Designing a nanobody against cold shock protein ScoF

The bacterial cold shock protein ScoF poses a mixed chemical problem: its binding site sets exposed phenylalanine rings among charged side chains, many of them positive. A binder has to cover a greasy surface while accommodating the charges around it.

The target sequence is: MAEGRIKKLTDKGFGFIDTGRGADMFFHMSNLEGVRFDDLREGQQVSYNPGRGPKGERAENVRPI

The starting nanobody is: QVQLQESGGGLVQAGGSLRLSCAASGTTFIILQMGWYRQAPGKEREFVATILWDGDANYADSVKGRFTISRDNAKNTVYLQMNSLKPEDTAVYYCAVLLDGDGGETYWGQGTQVTVSS

All structures and outcomes here are computed, with each change judged from a predicted interface and nothing measured. Numbering runs sequentially along each chain, without an antibody scheme. Every variant is built on, and compared with, the best design so far.

Q: The binder's CDR2 residue Leu52 packs against the target's Lys8 and Phe16, and Asp54 forms a salt bridge with Lys8. What happens with proline in place of Leu52 and phenylalanine in place of Asp54?

A: The pair is predicted to weaken binding greatly, and no reliable pose emerges. Proline may distort the loop, and phenylalanine cannot pair with a charge, but their effects cannot be separated.

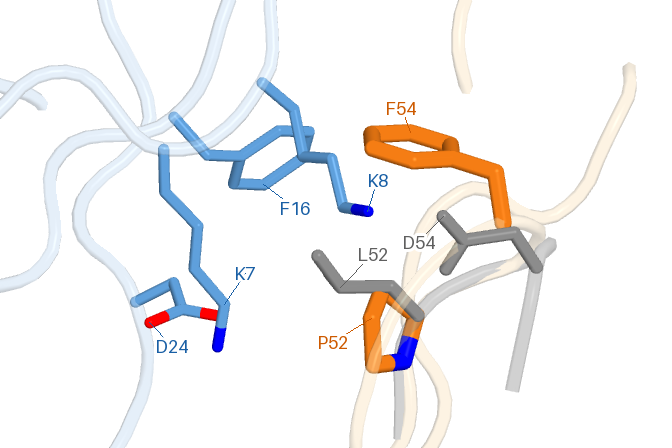
Proline at 52 and phenylalanine at 54, laid onto the earlier pose near the target's Lys7, Lys8, Phe16 and Asp24, with old side chains gray, new ones orange and target residues blue. Only one of the repeated predictions is pictured each time, with dashes for its possible hydrogen bonds; only those that persist from model to model count as bonds in the text.

Q: What about arginine in place of Leu52, again with phenylalanine in place of Asp54?

A: This variant falls far behind in the prediction, with no dependable placement. Adding a positive charge near the target's Lys8 while removing a negative one could cause repulsion.

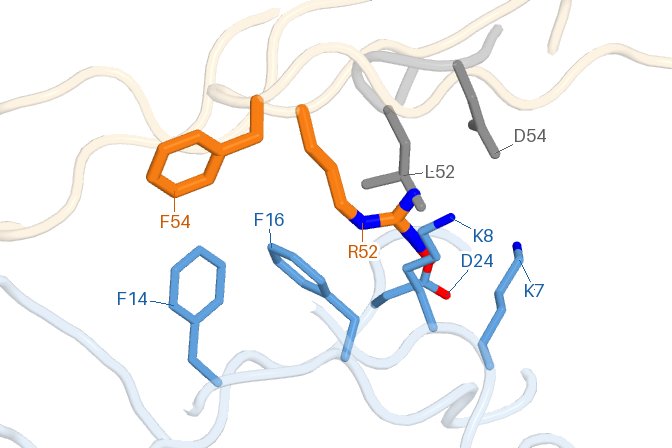
Arginine at 52 and phenylalanine at 54, near the target's Lys8, Phe14 and Phe16.

Q: The binder's Trp53 rests on the target's Lys8, Thr10 and Phe16. How does arginine in place of Trp53 fare alongside phenylalanine in place of Leu52?

A: It underperforms in silico, and its pose is uncertain. Losing tryptophan's broad ring or crowding position 52 could be responsible.

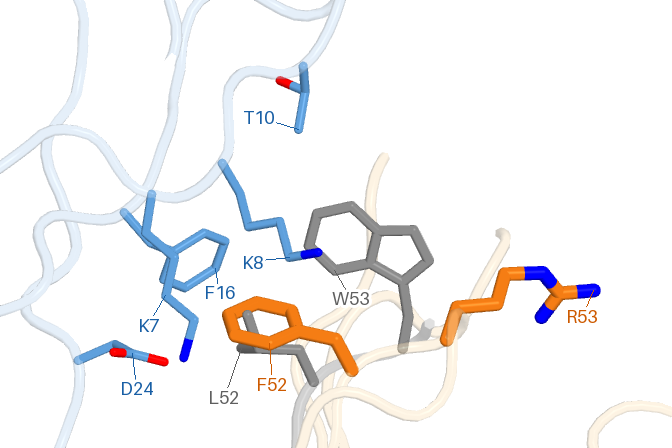
Phenylalanine at 52 and arginine at 53, near the target's Lys8, Thr10 and Phe16.

Q: Gly104, in the binder's CDR3, grazes the target's Phe26 and Arg58. What follows from lysine in place of Gly104, with valine in place of Leu52?

A: The modelled interface deteriorates sharply, leaving no trustworthy pose. Valine may be too short for leucine's contacts, or lysine may be unwelcome beside Arg58.

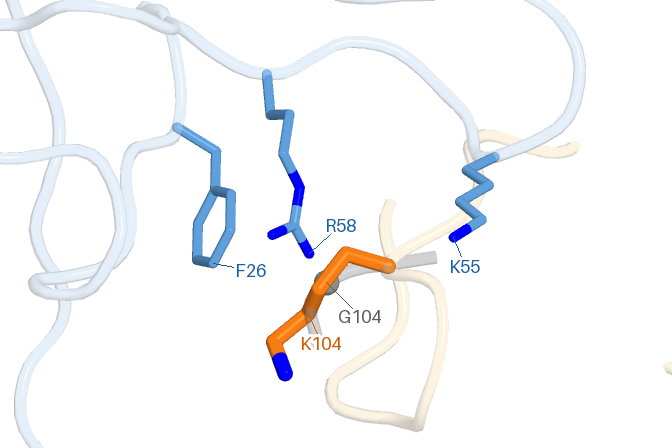
Lysine at 104, near the target's Phe26, Lys55 and Arg58.

Q: The binder's CDR2 residue Asp56 forms salt bridges with the target's Lys7 and Lys8, and also packs on Lys8. What does isoleucine in place of Asp56 do?

A: It is expected to hurt, and the complex cannot be modelled with confidence. As the only replacement, it suggests that these lysines favor a negative partner over a hydrocarbon.

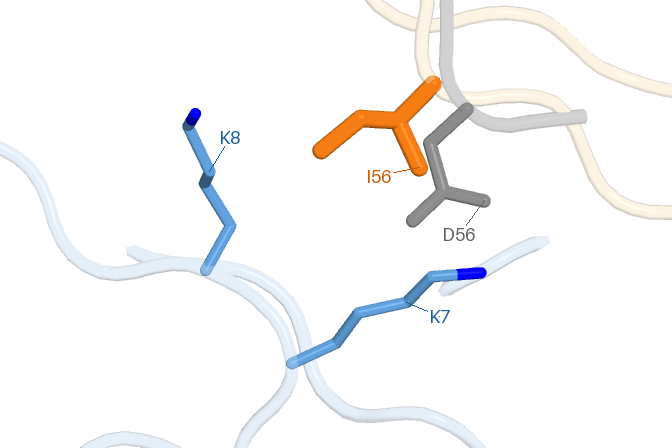
Isoleucine at 56, near the target's Lys7 and Lys8.

Q: The backbone of the binder's Gly103, in CDR3, hydrogen-bonds to the target's Arg58. What is the effect of glutamine in place of Gly103?

A: Predicted binding is essentially unchanged. The bond survives, probably because it needs no particular side chain, and the binder's Gln33 gains a hydrogen bond to the backbone of the target's Asp24. The starting design remains the best so far.

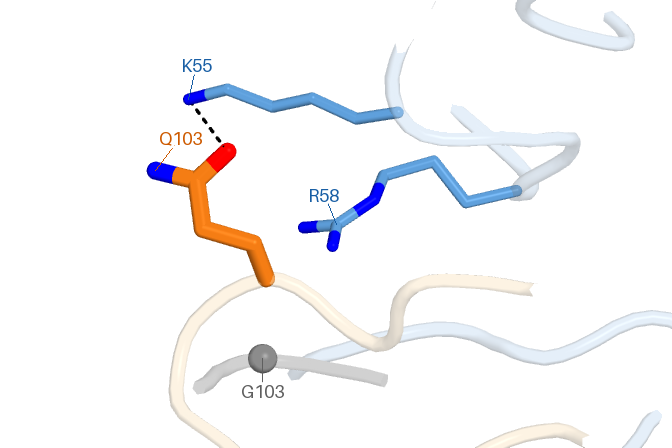
Glutamine at 103, near the target's Lys55 and Arg58.

Q: Returning to the CDR2 contacts with the target's Lys8 and Phe16, what about phenylalanine in place of Leu52 and glutamate in place of Asp54?

A: The variant underperforms badly in silico and has no convincing pose. Both replacements keep their chemical class but are larger, so fit may matter here as well as chemistry.

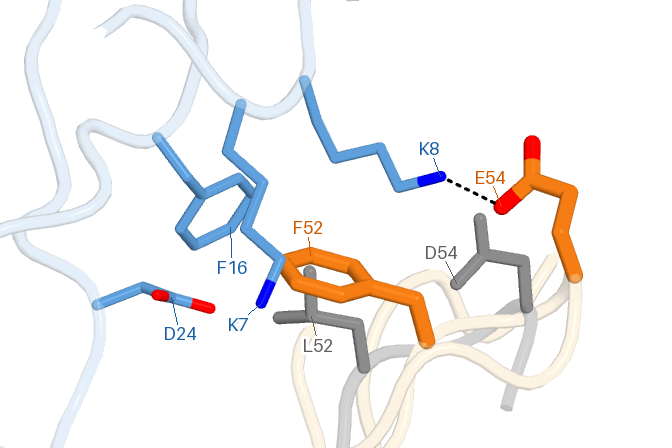
Phenylalanine at 52 and glutamate at 54, near the target's Lys7, Lys8 and Phe16.

Q: The binder's Glu105, in CDR3, packs against the target's Lys55. How does serine in place of Glu105 compare?

A: It comes out ahead in the prediction and is carried forward. Serine only brushes Lys55 and Arg58, while the backbone of the binder's Asp102 gains a hydrogen bond to Lys55. The smaller side chain may let the loop settle differently.

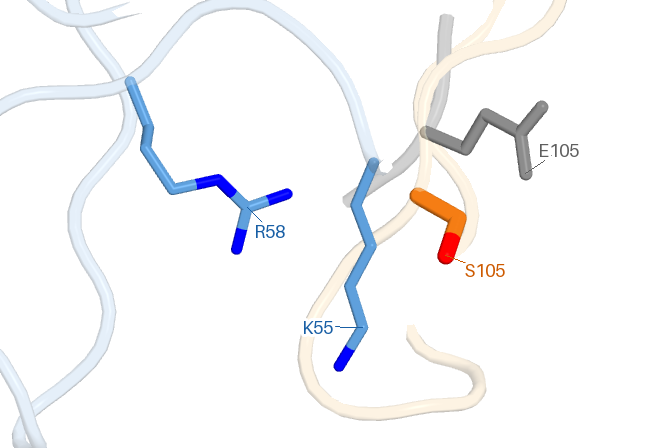
Serine at 105, near the target's Lys55 and Arg58.

Q: The binder's Leu98, also in CDR3, now lies against the target's Phe26. What happens with serine in place of Leu98?

A: A large loss of binding is predicted, with no reliable pose. Small, polar serine presumably cannot cover the aromatic ring as leucine does.

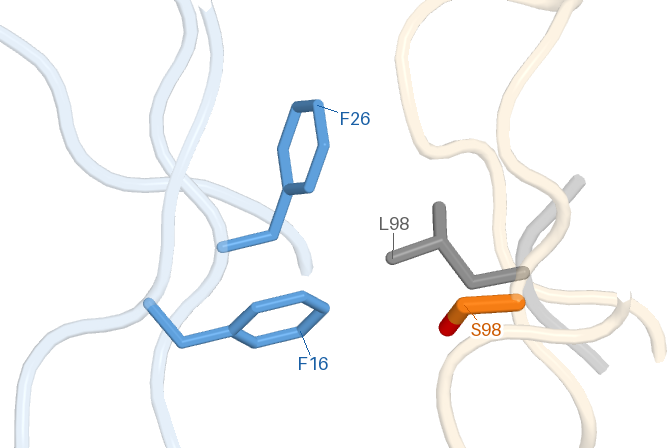
Serine at 98, near the target's Phe16 and Phe26.

Q: In the binder's CDR1, Thr28 has no lasting target contact, while Gln33 packs on the target's Phe16. What do serine in place of Thr28 and arginine in place of Gln33 bring?

A: The modelled interface improves, and both replacements are kept. Ser28 makes no steady contact either. Arg33 still packs on Phe16 and hydrogen-bonds to the backbone of the target's Asp24. Its long, polar-tipped side chain plausibly suits both roles, though neither replacement is tested alone.

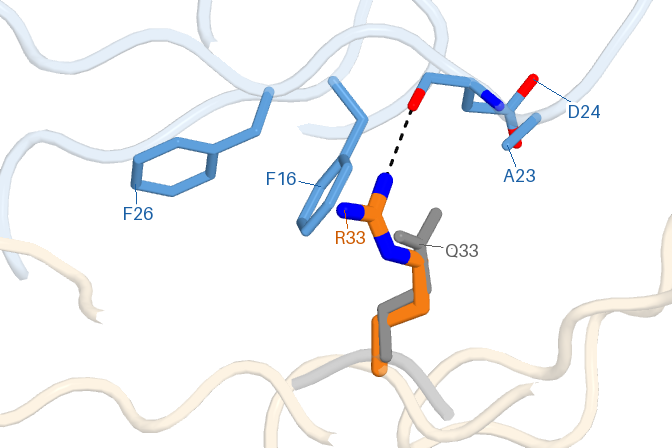
Arginine at 33, near the target's Phe16, Ala23, Asp24 and Phe26.

Q: The binder's Ser105 lightly touches the target's Lys55 and Arg58. What about tyrosine in place of Ser105?

A: This is expected to hurt considerably. Tyrosine packs on Lys55, but the binder's Asp102 loses its backbone hydrogen bond and salt bridge to that lysine, and Arg33 no longer packs on the target's Phe16. The bulky ring seems to disturb other contacts.

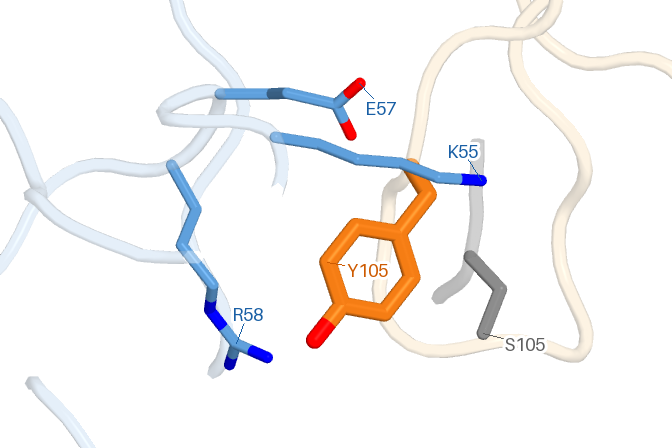
Tyrosine at 105, near the target's Lys55, Glu57 and Arg58.

Q: The binder's Phe29, in CDR1, makes no consistent contact with the target. What does aspartate in place of Phe29 do?

A: It is predicted to strengthen binding and joins the best design so far. Asp29 likewise lacks steady contact. The binder's Asp54 gains packing on the target's Lys8, while Asp100 and Asp102 lose salt bridges to the target's Lys12 and Lys55, respectively. These contacts do not explain the gain.

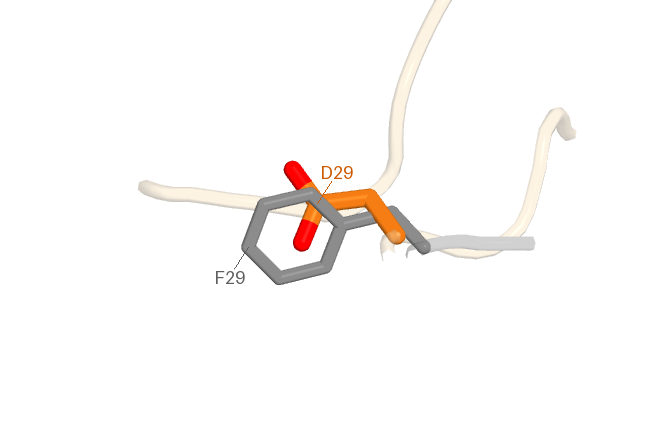
Aspartate at 29, with no target residue close enough to be drawn.

Q: The binder's Ile30, in CDR1, has no stable target contact, and Ser105 skims the target's Lys55 and Arg58. What follows from glutamate in place of each?

A: The prediction stays about level, and neither replacement is kept. Glu30 grazes the target's Lys12, Glu105 packs on Lys55, and the binder's Asp100 regains its salt bridge with Lys12. The replacements may offset each other, or serine's advantage may depend on its surroundings.

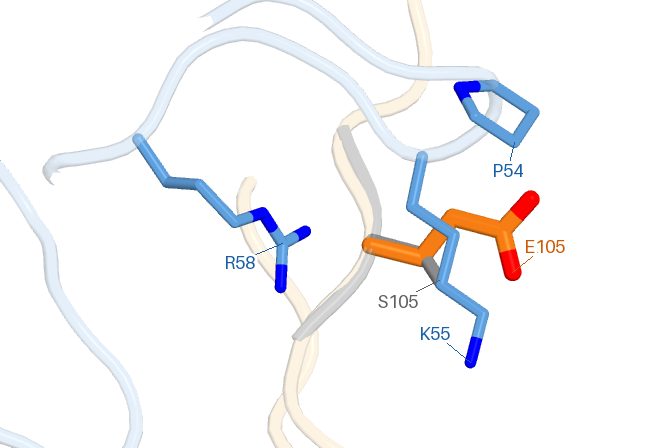
Glutamate at 105, near the target's Pro54, Lys55 and Arg58.

Q: The binder's Asp54 now both packs on the target's Lys8 and pairs with its charge. How does glutamine in place of Asp54 fare?

A: It comes out behind in the prediction. Glutamine hardly reaches Lys8, and the binder's Trp53 also loses its packing there, although Asp100 recovers its salt bridge to the target's Lys12. Aspartate's charge probably helps hold Lys8 against the loop.

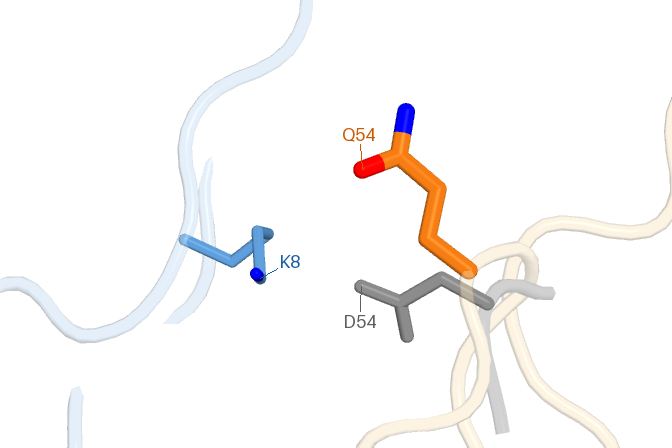
Glutamine at 54, near the target's Lys8.

Q: The binder's Leu52 still sits against the target's Lys8 and Phe16. What happens with tryptophan in place of Leu52, on its own?

A: The modelled interface deteriorates severely, and no credible pose remains. Here position 52 alone is responsible, and the likely explanation is a space that fits leucine closely.

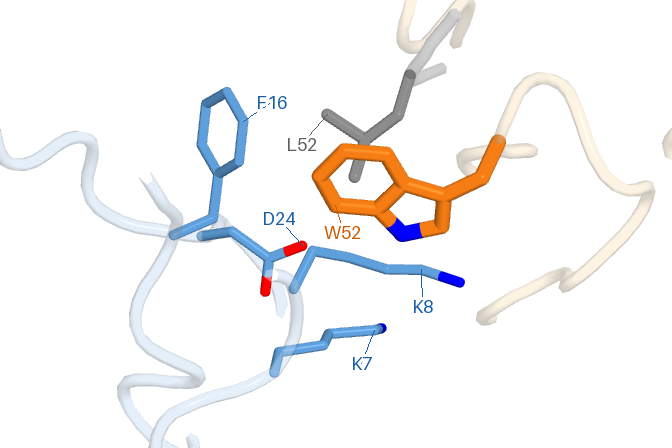
Tryptophan at 52, near the target's Lys7, Lys8, Phe16 and Asp24.

Q: The binder's Asp100, in CDR3, packs on the target's Phe14. What about phenylalanine in place of Asp100, with glutamate in place of Leu52?

A: The pair is predicted to weaken binding markedly, and its placement is unresolved. A charge against the target's Phe16 may be costly, so this says little about phenylalanine at 100.

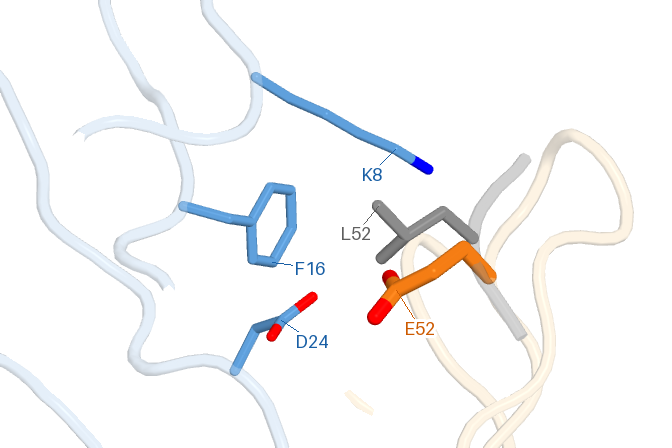
Glutamate at 52, near the target's Lys8, Phe16 and Asp24.

Q: The binder's Leu32, in CDR1, covers the target's Phe14 and Phe16. What is the result of arginine in place of Leu32, with tryptophan in place of Leu52?

A: The variant trails far behind in silico, without a dependable pose. Tryptophan alone already does this, so arginine's own effect is unknown.

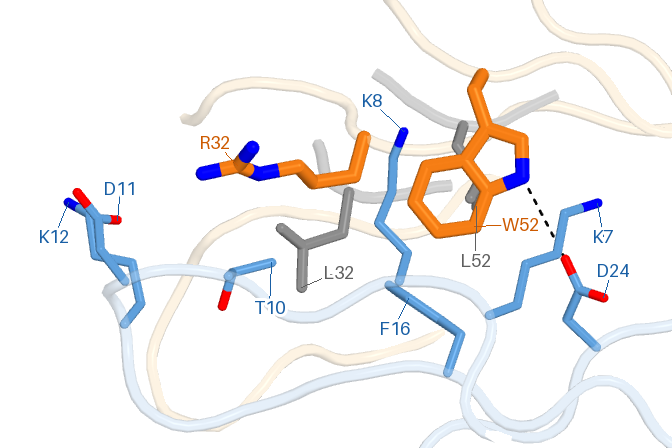
Arginine at 32 and tryptophan at 52, near the target's Lys8, Lys12 and Phe16.

The best design overall carries Ser28, Asp29, Arg33 and Ser105. It has a confidently modelled interface and far outperforms the starting nanobody in silico.

Its sequence is: QVQLQESGGGLVQAGGSLRLSCAASGTSDIILRMGWYRQAPGKEREFVATILWDGDANYADSVKGRFTISRDNAKNTVYLQMNSLKPEDTAVYYCAVLLDGDGGSTYWGQGTQVTVSS

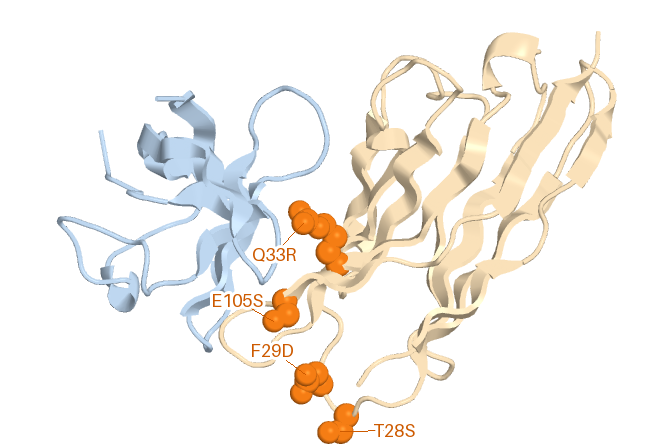
The final complex, with the target pale blue, the binder pale orange and side chains that differ from the start as orange spheres.

The predictions favor a binder that covers the target's Phe14, Phe16 and Phe26 with well-fitted hydrophobic side chains, here Leu32, Leu52, Trp53 and Leu98. Every variant that changes Leu52 falls behind, though only tryptophan is tested alone. The target's Lys7 and Lys8 call for negative partners, supplied by the binder's Asp54 and Asp56.

Around this core, the binder's Arg33 spans the target's Phe16 and the backbone of Asp24, while the CDR3 backbone hydrogen-bonds to the target's Lys55 and Arg58. The predictions also favor serine at binder position 105 and, for unclear reasons, aspartate at 29. They argue against bulky rings at 52 or 105, a small polar residue at 98, and removing the negative charge at 54 or 56.